Scientist: Which surface does this minibinder cover on its target, a thioredoxin-dependent peroxiredoxin?

The target sequence is: MATDSNVPEVGKRAPAFTLPAYPEGKIRLSQYKGEKNVLLYFYPKDNTPGCTTESCDFRDRVTTFKKNDTVILGISPDSVASHEKFATKFDLPFILLSDEDHAIAEKYGVWVEKSMYGKKYMGIQRATFLIGKDGKIAASWPKVKVNGHAEEVAQALKDLD

The 75-residue starting binder is: QNVNGETGEERRSHRLILDVAYRAVAEGRDLVEAHREGLSDRDVFVEGMDIVFMPSALAILMEAVAEERARRARQ

This is the structural model for those sequences.
């Protein structure tokens, strides 16, 4: 069971993963160590209103992330096939990771219990982690509100050396 | 996160989601399209709609729609 206690702390090593990815292949987080900062953003579901807005907000700022040696990795429980349709529809120019069994969301503490209409279910807590070239969490947003978020992340990135 | 409950904001958002879903089902409309028509851009409502399209959450929503339909039929 994922809890807030599993959320990686700033300054700690980002939990490792290797996941299937759009546009192709598998992405191992450690491949960026020493090369790129990583913006890892967890979202609940492809092709839904909030997730679309968030992804498009990051897309619209991709030049800023590129200028700061930062790759954007989106991650959700959707399949790679779903990611392909989503990215194609909204011209998303970055990698989307498929975490179908939510195992990586659990490692990051963002697979959480929710309540709706008197019923409990497990779901993705929208969250963003900025991972430095050293592989450590440089900044985190463990409970994201979409409006203004991509701009806030871009500013935090510029504040890194 | 509230461990065993919903905040007041969450309850209001969940009621709005139910109302949108109930109407969309009654009209034969796609739930994503109904939401895209701009019923709300508040973060809580937007997050709630995204989560609802996860399979387990969608099942809970559709059960709530059915219960709402039954409740209205008794009035």
């Amino acid at each position: 069971m994922a809890t807030d206690s599993n959320v990686p702390e700033v300054g700690k090593r980002a939990p490792a993963f290797t996941l299937p990815a759009y546009p192709e292949g598998k992405i191992r987080l450690s491949q960026y160590k020493g090369e790129k900062n990583v913006l890892l953003y967890f979202y609940p579901k492809d092709n839904t209103p909030g997730c679309t807005t968030e992804s498009c907000d990051f897309r619209d700022r991709v030049t800023t992330f590129k200028k700061n040696d930062t790759v954007i990795l989106g991650i959700s429980p959707d399949s790679v096939a779903s990611h392909e349709k989503f990215a194609t529809k909204f011209d998303l120019p970055f990698i989307l990771l498929s975490d179908e069994d939510h195992a990586i969301a659990e490692k990051y503490g963002v697979w959480v219990e929710k309540s709706m209409y008197g019923k409990k279910y497990m779901g993705i807590q929208r969250a963003t982690f900025l991972i430095g070239k050293d592989g450590k969490i440089a900044a985190s947003w463990p409970k994201v509100k979409v409006n203004g978020h991509a701009e806030e992340v871009a500013q935090a990135l510029k504040d890194l050396d | 996160q509230n461990v065993n409950g919903e905040t007041g904001e969450e309850r209001r958002s969940h009621r709005l989601i139910l109302d949108v879903a109930y109407r969309a089902v009654a009209e034969g409309r796609d739930l994503v399209e109904a939401h895209r028509e701009g019923l709300s851009d508040r973060d809580v409502f937007v997050e709630g709609m995204d989560i609802v399209f996860m399979p387990s959450a969608l099942a809970i929503l559709m059960e709530a729609v059915a219960e709402e339909r039954a409740r209205r039929a008794r009035q």

Colleague: It covers two main patches. One runs from target P44 to C51, where a loop enters a helix, with R126 nearby; the binder's third helix lies there. The other spans target K114 to G123, where strands flank a loop bearing Y117, and meets several binder segments, including the first and fourth helices. The structures are computed, and each verdict on binding comes from a predicted interface score, not a measurement.

Scientist: What does the substitution E6A do to the starting binder?

Colleague: Computed binding goes down. Binder E6, in the opening loop, rests against target S115 and hydrogen-bonds to the backbone of M116 and Y117. Alanine's side chain cannot make those bonds, which may explain the loss, though the variant cannot be placed reliably. The start remains the incumbent, our best design so far.

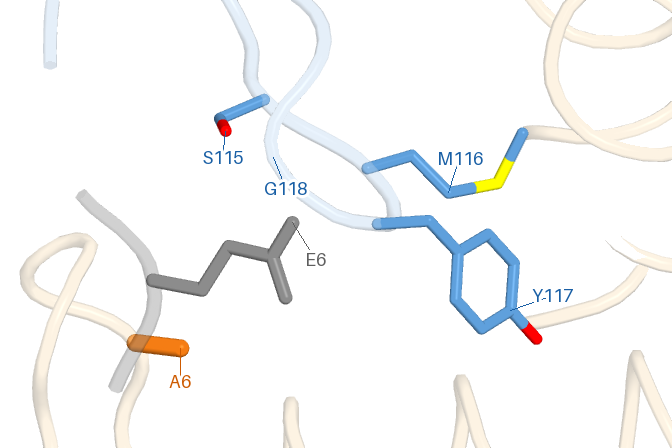
Binder E6A, with the old side chain gray, the new one orange, and target S115, M116, Y117 and G118 blue. Dashes in these pictures mark polar contacts in a single prediction; the description keeps to bonds found in a majority of the models.

Scientist: And V32T?

Colleague: It is predicted to be severely damaging. Binder V32, in the second helix, has no consistent contact with the target, and the variant's placement is uncertain, so contacts offer no explanation. A hydroxyl replacing a methyl might disturb the binder's own packing.

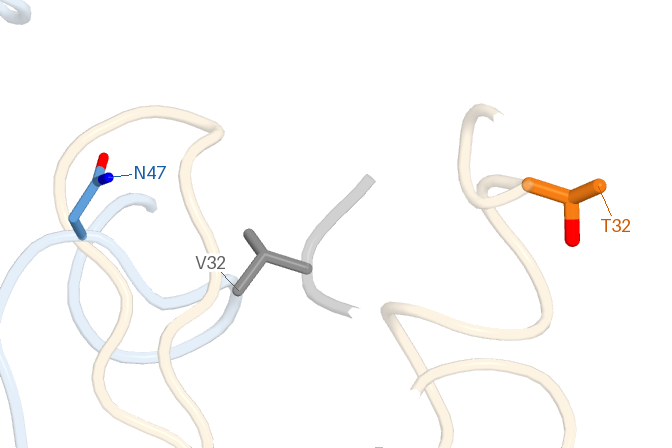
V32T near target N47, with the variant overlaid on the earlier design's pose.

Scientist: How does E6F fare?

Colleague: It is inferior by the score, with no dependable bound structure. Neither small alanine nor bulky phenylalanine replaces this loop glutamate, which suggests that accepting hydrogen bonds from the target backbone matters more than size.

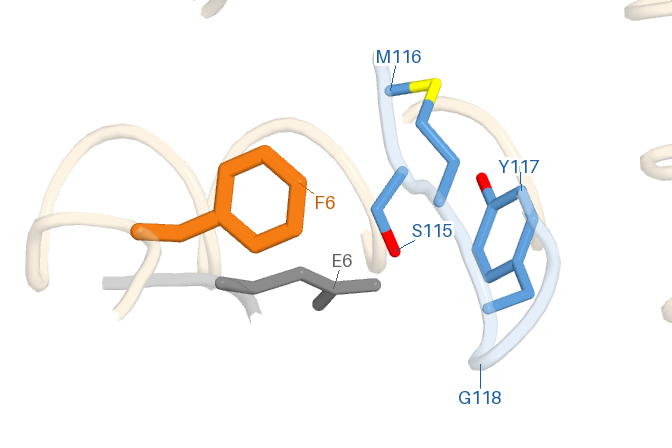
E6F beside target S115, M116, Y117 and G118.

Scientist: What about V3L together with N4D?

Colleague: Computed binding goes up, and this variant becomes the incumbent. In the opening loop, neither valine nor leucine at position 3 keeps a target contact, while N4's backbone hydrogen bond to target K120 dwindles to a graze with aspartate. Elsewhere, binder R36 gains a hydrogen bond to the target N47 backbone, and binder D50 and M54 meet target P49 and P44, respectively. Binder E6 loses its bond to target M116, and binder F53 leaves target K45. The benefit may be indirect, and neither substitution can be credited alone.

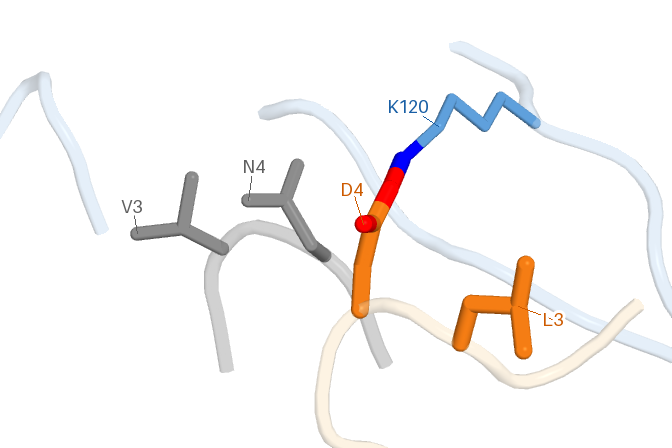
N4D and V3L, shown with target K120.

Scientist: On that background, what does I60D do?

Colleague: It is predicted to impair binding greatly. Binder I60, in the fourth helix, nestles among target M116, Y117, K119 and Y121. The variant has no trustworthy placement, but aspartate would probably bury a charge against largely nonpolar surfaces that suit isoleucine.

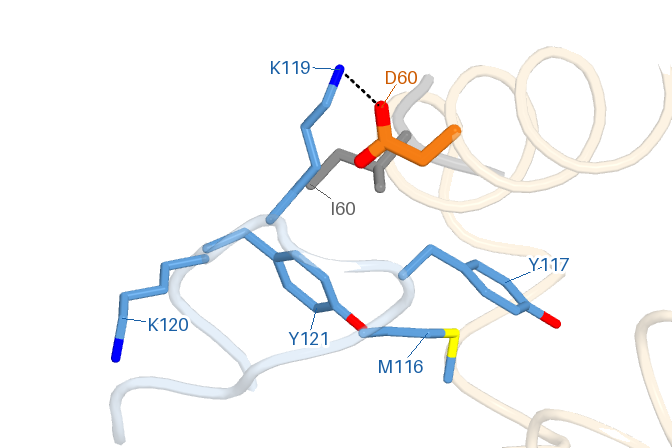
I60D among target M116, Y117, K119, K120 and Y121.

Scientist: Take H14V with E47W.

Colleague: The pair is far inferior by the score. Binder H14, in the first helix, lies against target M116 and Y117, with a backbone hydrogen bond to the latter. Binder E47, in the third helix, pairs with target K114 in the starting structure. Valine shortens one side chain and tryptophan trades the other's charge for bulk. Either could be responsible, and the new contacts are unresolved.

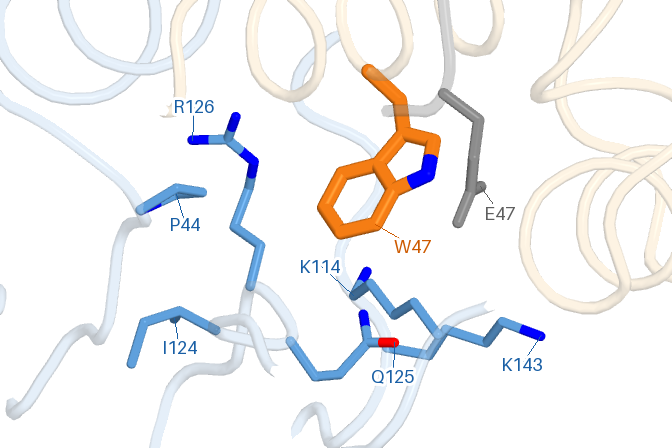
E47W with surrounding target residues, including P44, K114, R126 and K143.

Scientist: What happens with D50R?

Colleague: Computed binding falls sharply. From the third helix, binder D50 hydrogen-bonds to target T48 and the backbone of G50 and C51, and forms a salt bridge with R126. A carboxylate suits the free backbone NH groups at a helix's start. Arginine would presumably forfeit those bonds and repel target R126, although its position is uncertain.

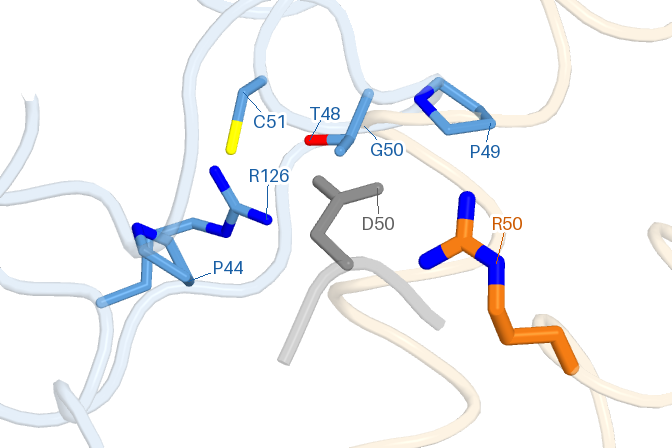
D50R overlaid on the earlier design's pose, near target T48, G50, C51 and R126.

Scientist: And L39F?

Colleague: That substitution is predicted to be damaging. Neither side chain at this binder loop position steadily touches the target, but binder R36 loses its bond to the target N47 backbone. The larger ring may nudge the adjoining helix.

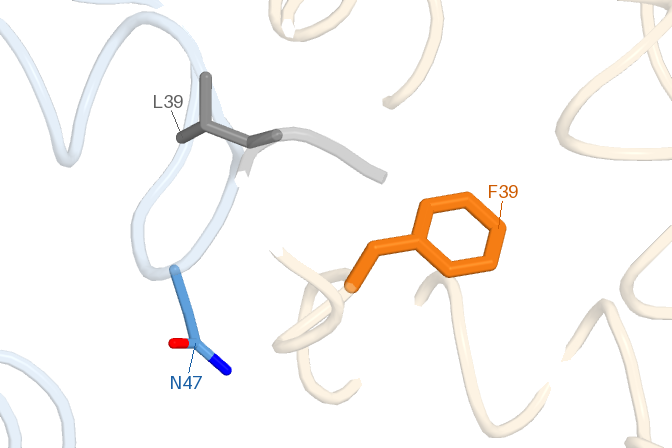
L39F near target N47, with the old binder overlaid on the new pose.

Scientist: How about N2Q plus R36L?

Colleague: Computed binding drops steeply, and no reliable arrangement emerges. Binder N2, in the opening loop, only brushes target G118. Binder R36, in the second helix, hydrogen-bonds to target T52 and the N47 backbone and leans on P49, despite sitting near the like-charged K89. Leucine cannot supply those bonds, a plausible cause, but the two substitutions are not separated.

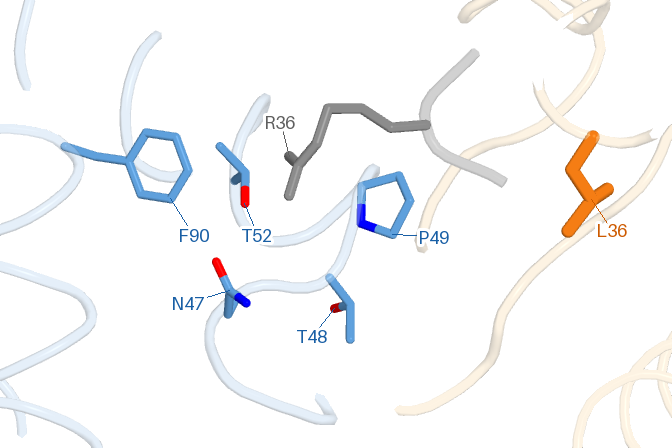
R36L overlaid on the earlier design's pose, near target N47, P49 and T52.

Scientist: What comes of L61V?

Colleague: It is predicted to impair binding. In the fourth helix, binder L61 touches target Y117, whereas valine touches M116. Binder D50 and I51 also lose contact with target P49 and P44, respectively. Leucine's longer reach may help seat the binder across both patches.

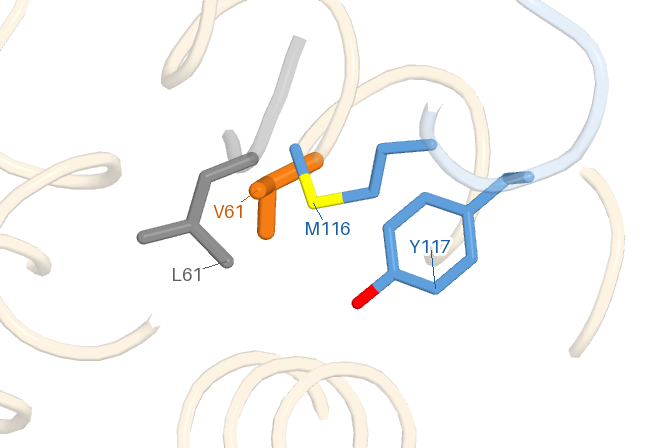
L61V beside target M116 and Y117.

Scientist: And F53H?

Colleague: It is predicted to be advantageous and joins the incumbent. Both rings sit against target T48 from the binder's third helix, so the contacts do not explain the gain. A smaller, polar ring may simply suit the neighbourhood of a threonine better.

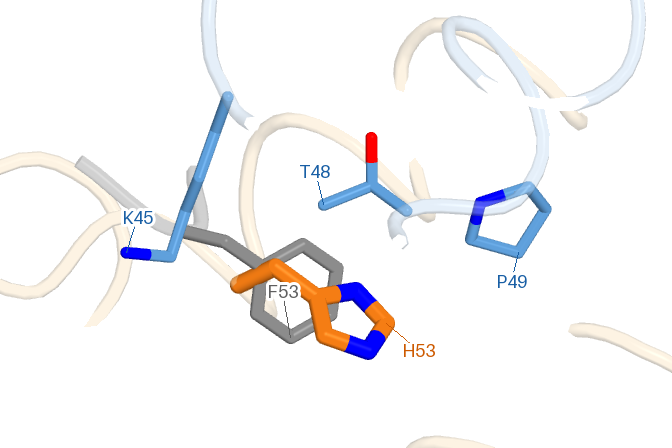
F53H beside target K45, T48 and P49.

Scientist: How does H14D compare?

Colleague: It is far inferior by the score. Aspartate in the first helix keeps the packing and backbone hydrogen bond with target Y117, but lacks histidine's contact with M116. The ring probably covers this nonpolar spot better than a short, charged group, a reading also compatible with the variant containing H14V.

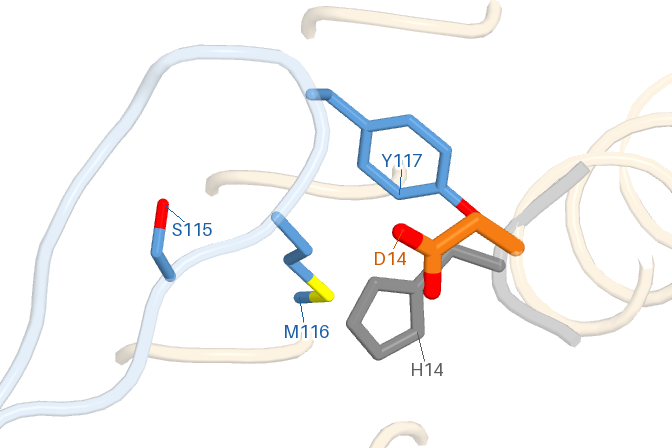
H14D beside target S115, M116 and Y117.

Scientist: What does M54N do?

Colleague: It is predicted to improve binding and is carried forward. In the loop between the third and fourth helices, binder M54 rests on target K45. Asparagine instead lies against target Y121 and hydrogen-bonds to the M122 backbone. Its short amide seems well matched to an available backbone group on that strand.

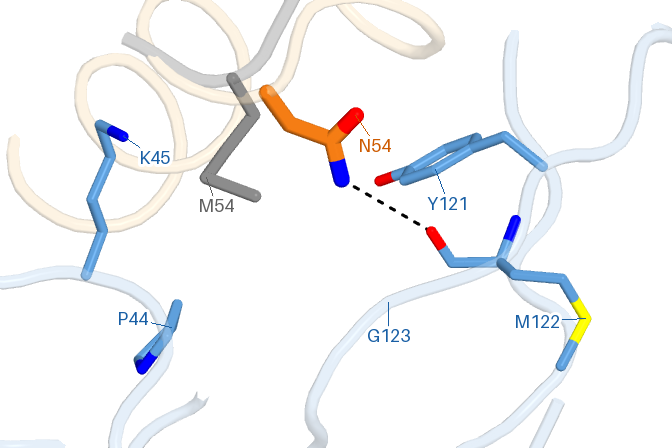
M54N with target P44, K45, Y121, M122 and G123.

Scientist: And V46N?

Colleague: Computed binding goes down a long way. Both residues touch target G50 from the third helix, but the binder shifts. Its V20 and A24 now meet target Y117 and M116, while its E6, E9 and H14 lose target S115, K145 and M116, respectively. A polar amide may sit poorly where valine fits closely against glycine, and the new contacts apparently fail to compensate.

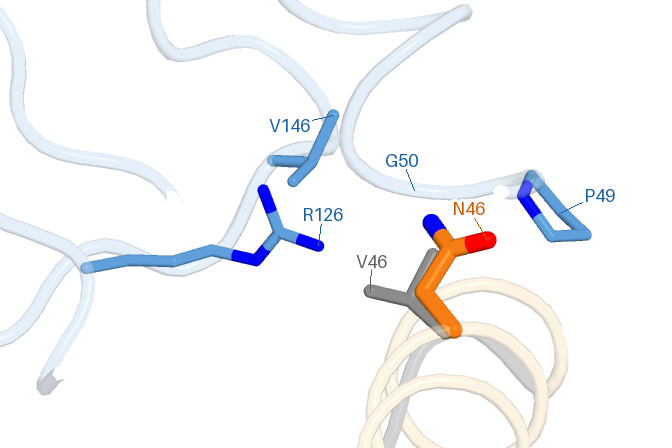
V46N among target P49, G50, R126 and V146.

Scientist: What about E9D with R42E?

Colleague: Together they are predicted to be very damaging. Binder E9, in the first helix, forms a salt bridge with target K145 that the shorter aspartate lacks. In the third helix, R42 skims target N147, while glutamate holds no lasting contact. Again binder V20 and A24 engage target Y117 and M116 as binder E6 and H14 lose contacts. Lost reach, reversed charge or both could be responsible.

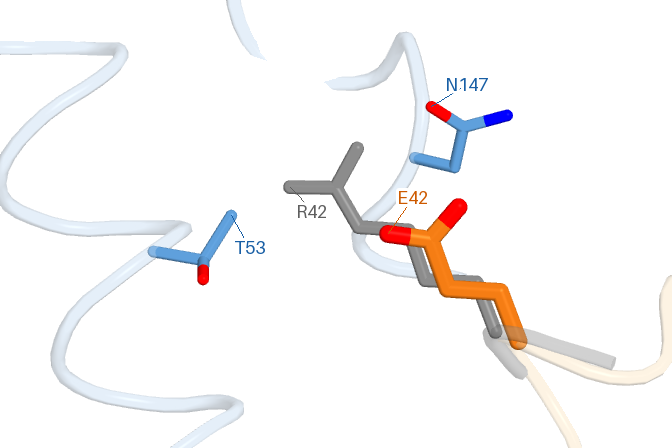
R42E with target T53 and N147.

Scientist: How does D4V fare?

Colleague: It is predicted to be tolerated, scoring about the same, so the incumbent keeps aspartate. Binder D4, in the opening loop, now makes a backbone hydrogen bond to target S115; valine touches target M1 instead. The charge here appears dispensable.

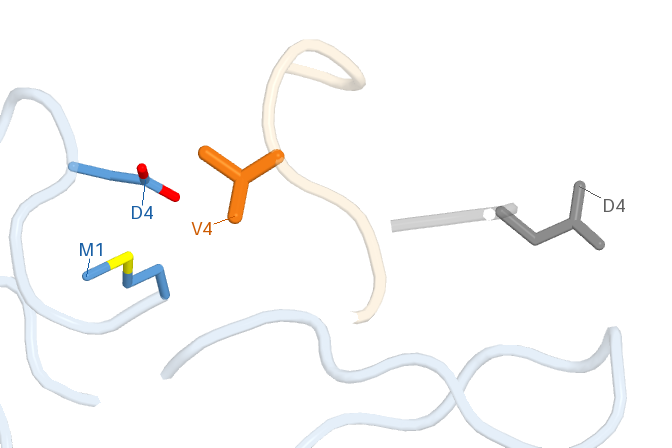
Binder D4V with target M1 and D4, the old binder overlaid on the new pose.

Scientist: Which design stands best overall?

Colleague: The one carrying V3L, N4D, F53H and M54N, which is far superior to the start by the score and has a confidently predicted interface.

Its sequence is: QNLDGETGEERRSHRLILDVAYRAVAEGRDLVEAHREGLSDRDVFVEGMDIVHNPSALAILMEAVAEERARRARQ

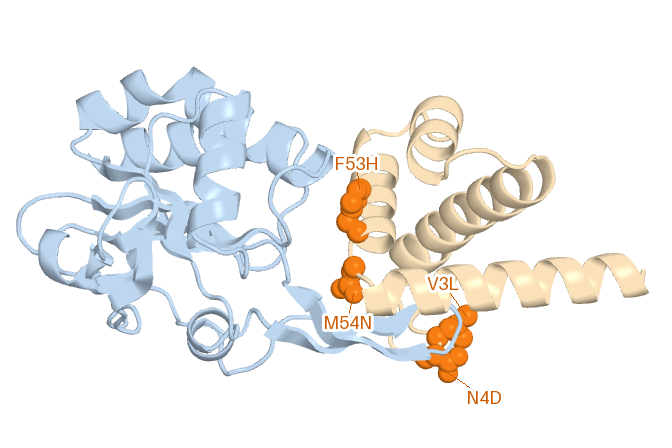
The whole final complex, target pale blue and binder pale orange, with side chains that differ from the start as orange spheres.

Scientist: So what does this target want from a binder?

Colleague: The predictions favor nonpolar and ring side chains around target M116, Y117 and Y121, supplied by binder I60, L61 and H14. Binder A57 and A64 add packing, and E63 pairs with target K119, though no variant tests these. Along the same target strands, the predictions favor polar partners: glutamate at binder position 6 and asparagine at 54.

At the other patch, they favor aspartate at binder position 50 facing target R126, a compact nonpolar valine at 46 against target G50, and histidine at 53 beside target T48. Binder E9 and R36 seem worth keeping, but that evidence comes from paired substitutions, and R36 is not among the final contacts.

They disfavor acidic side chains at binder positions 14 and 60, positive charge at 50, an amide at 46, nonpolar replacements at 6 and shortening at 61. Binder V32 and L39 also call for care, since substitutions there lower computed binding even though neither steadily touches the target.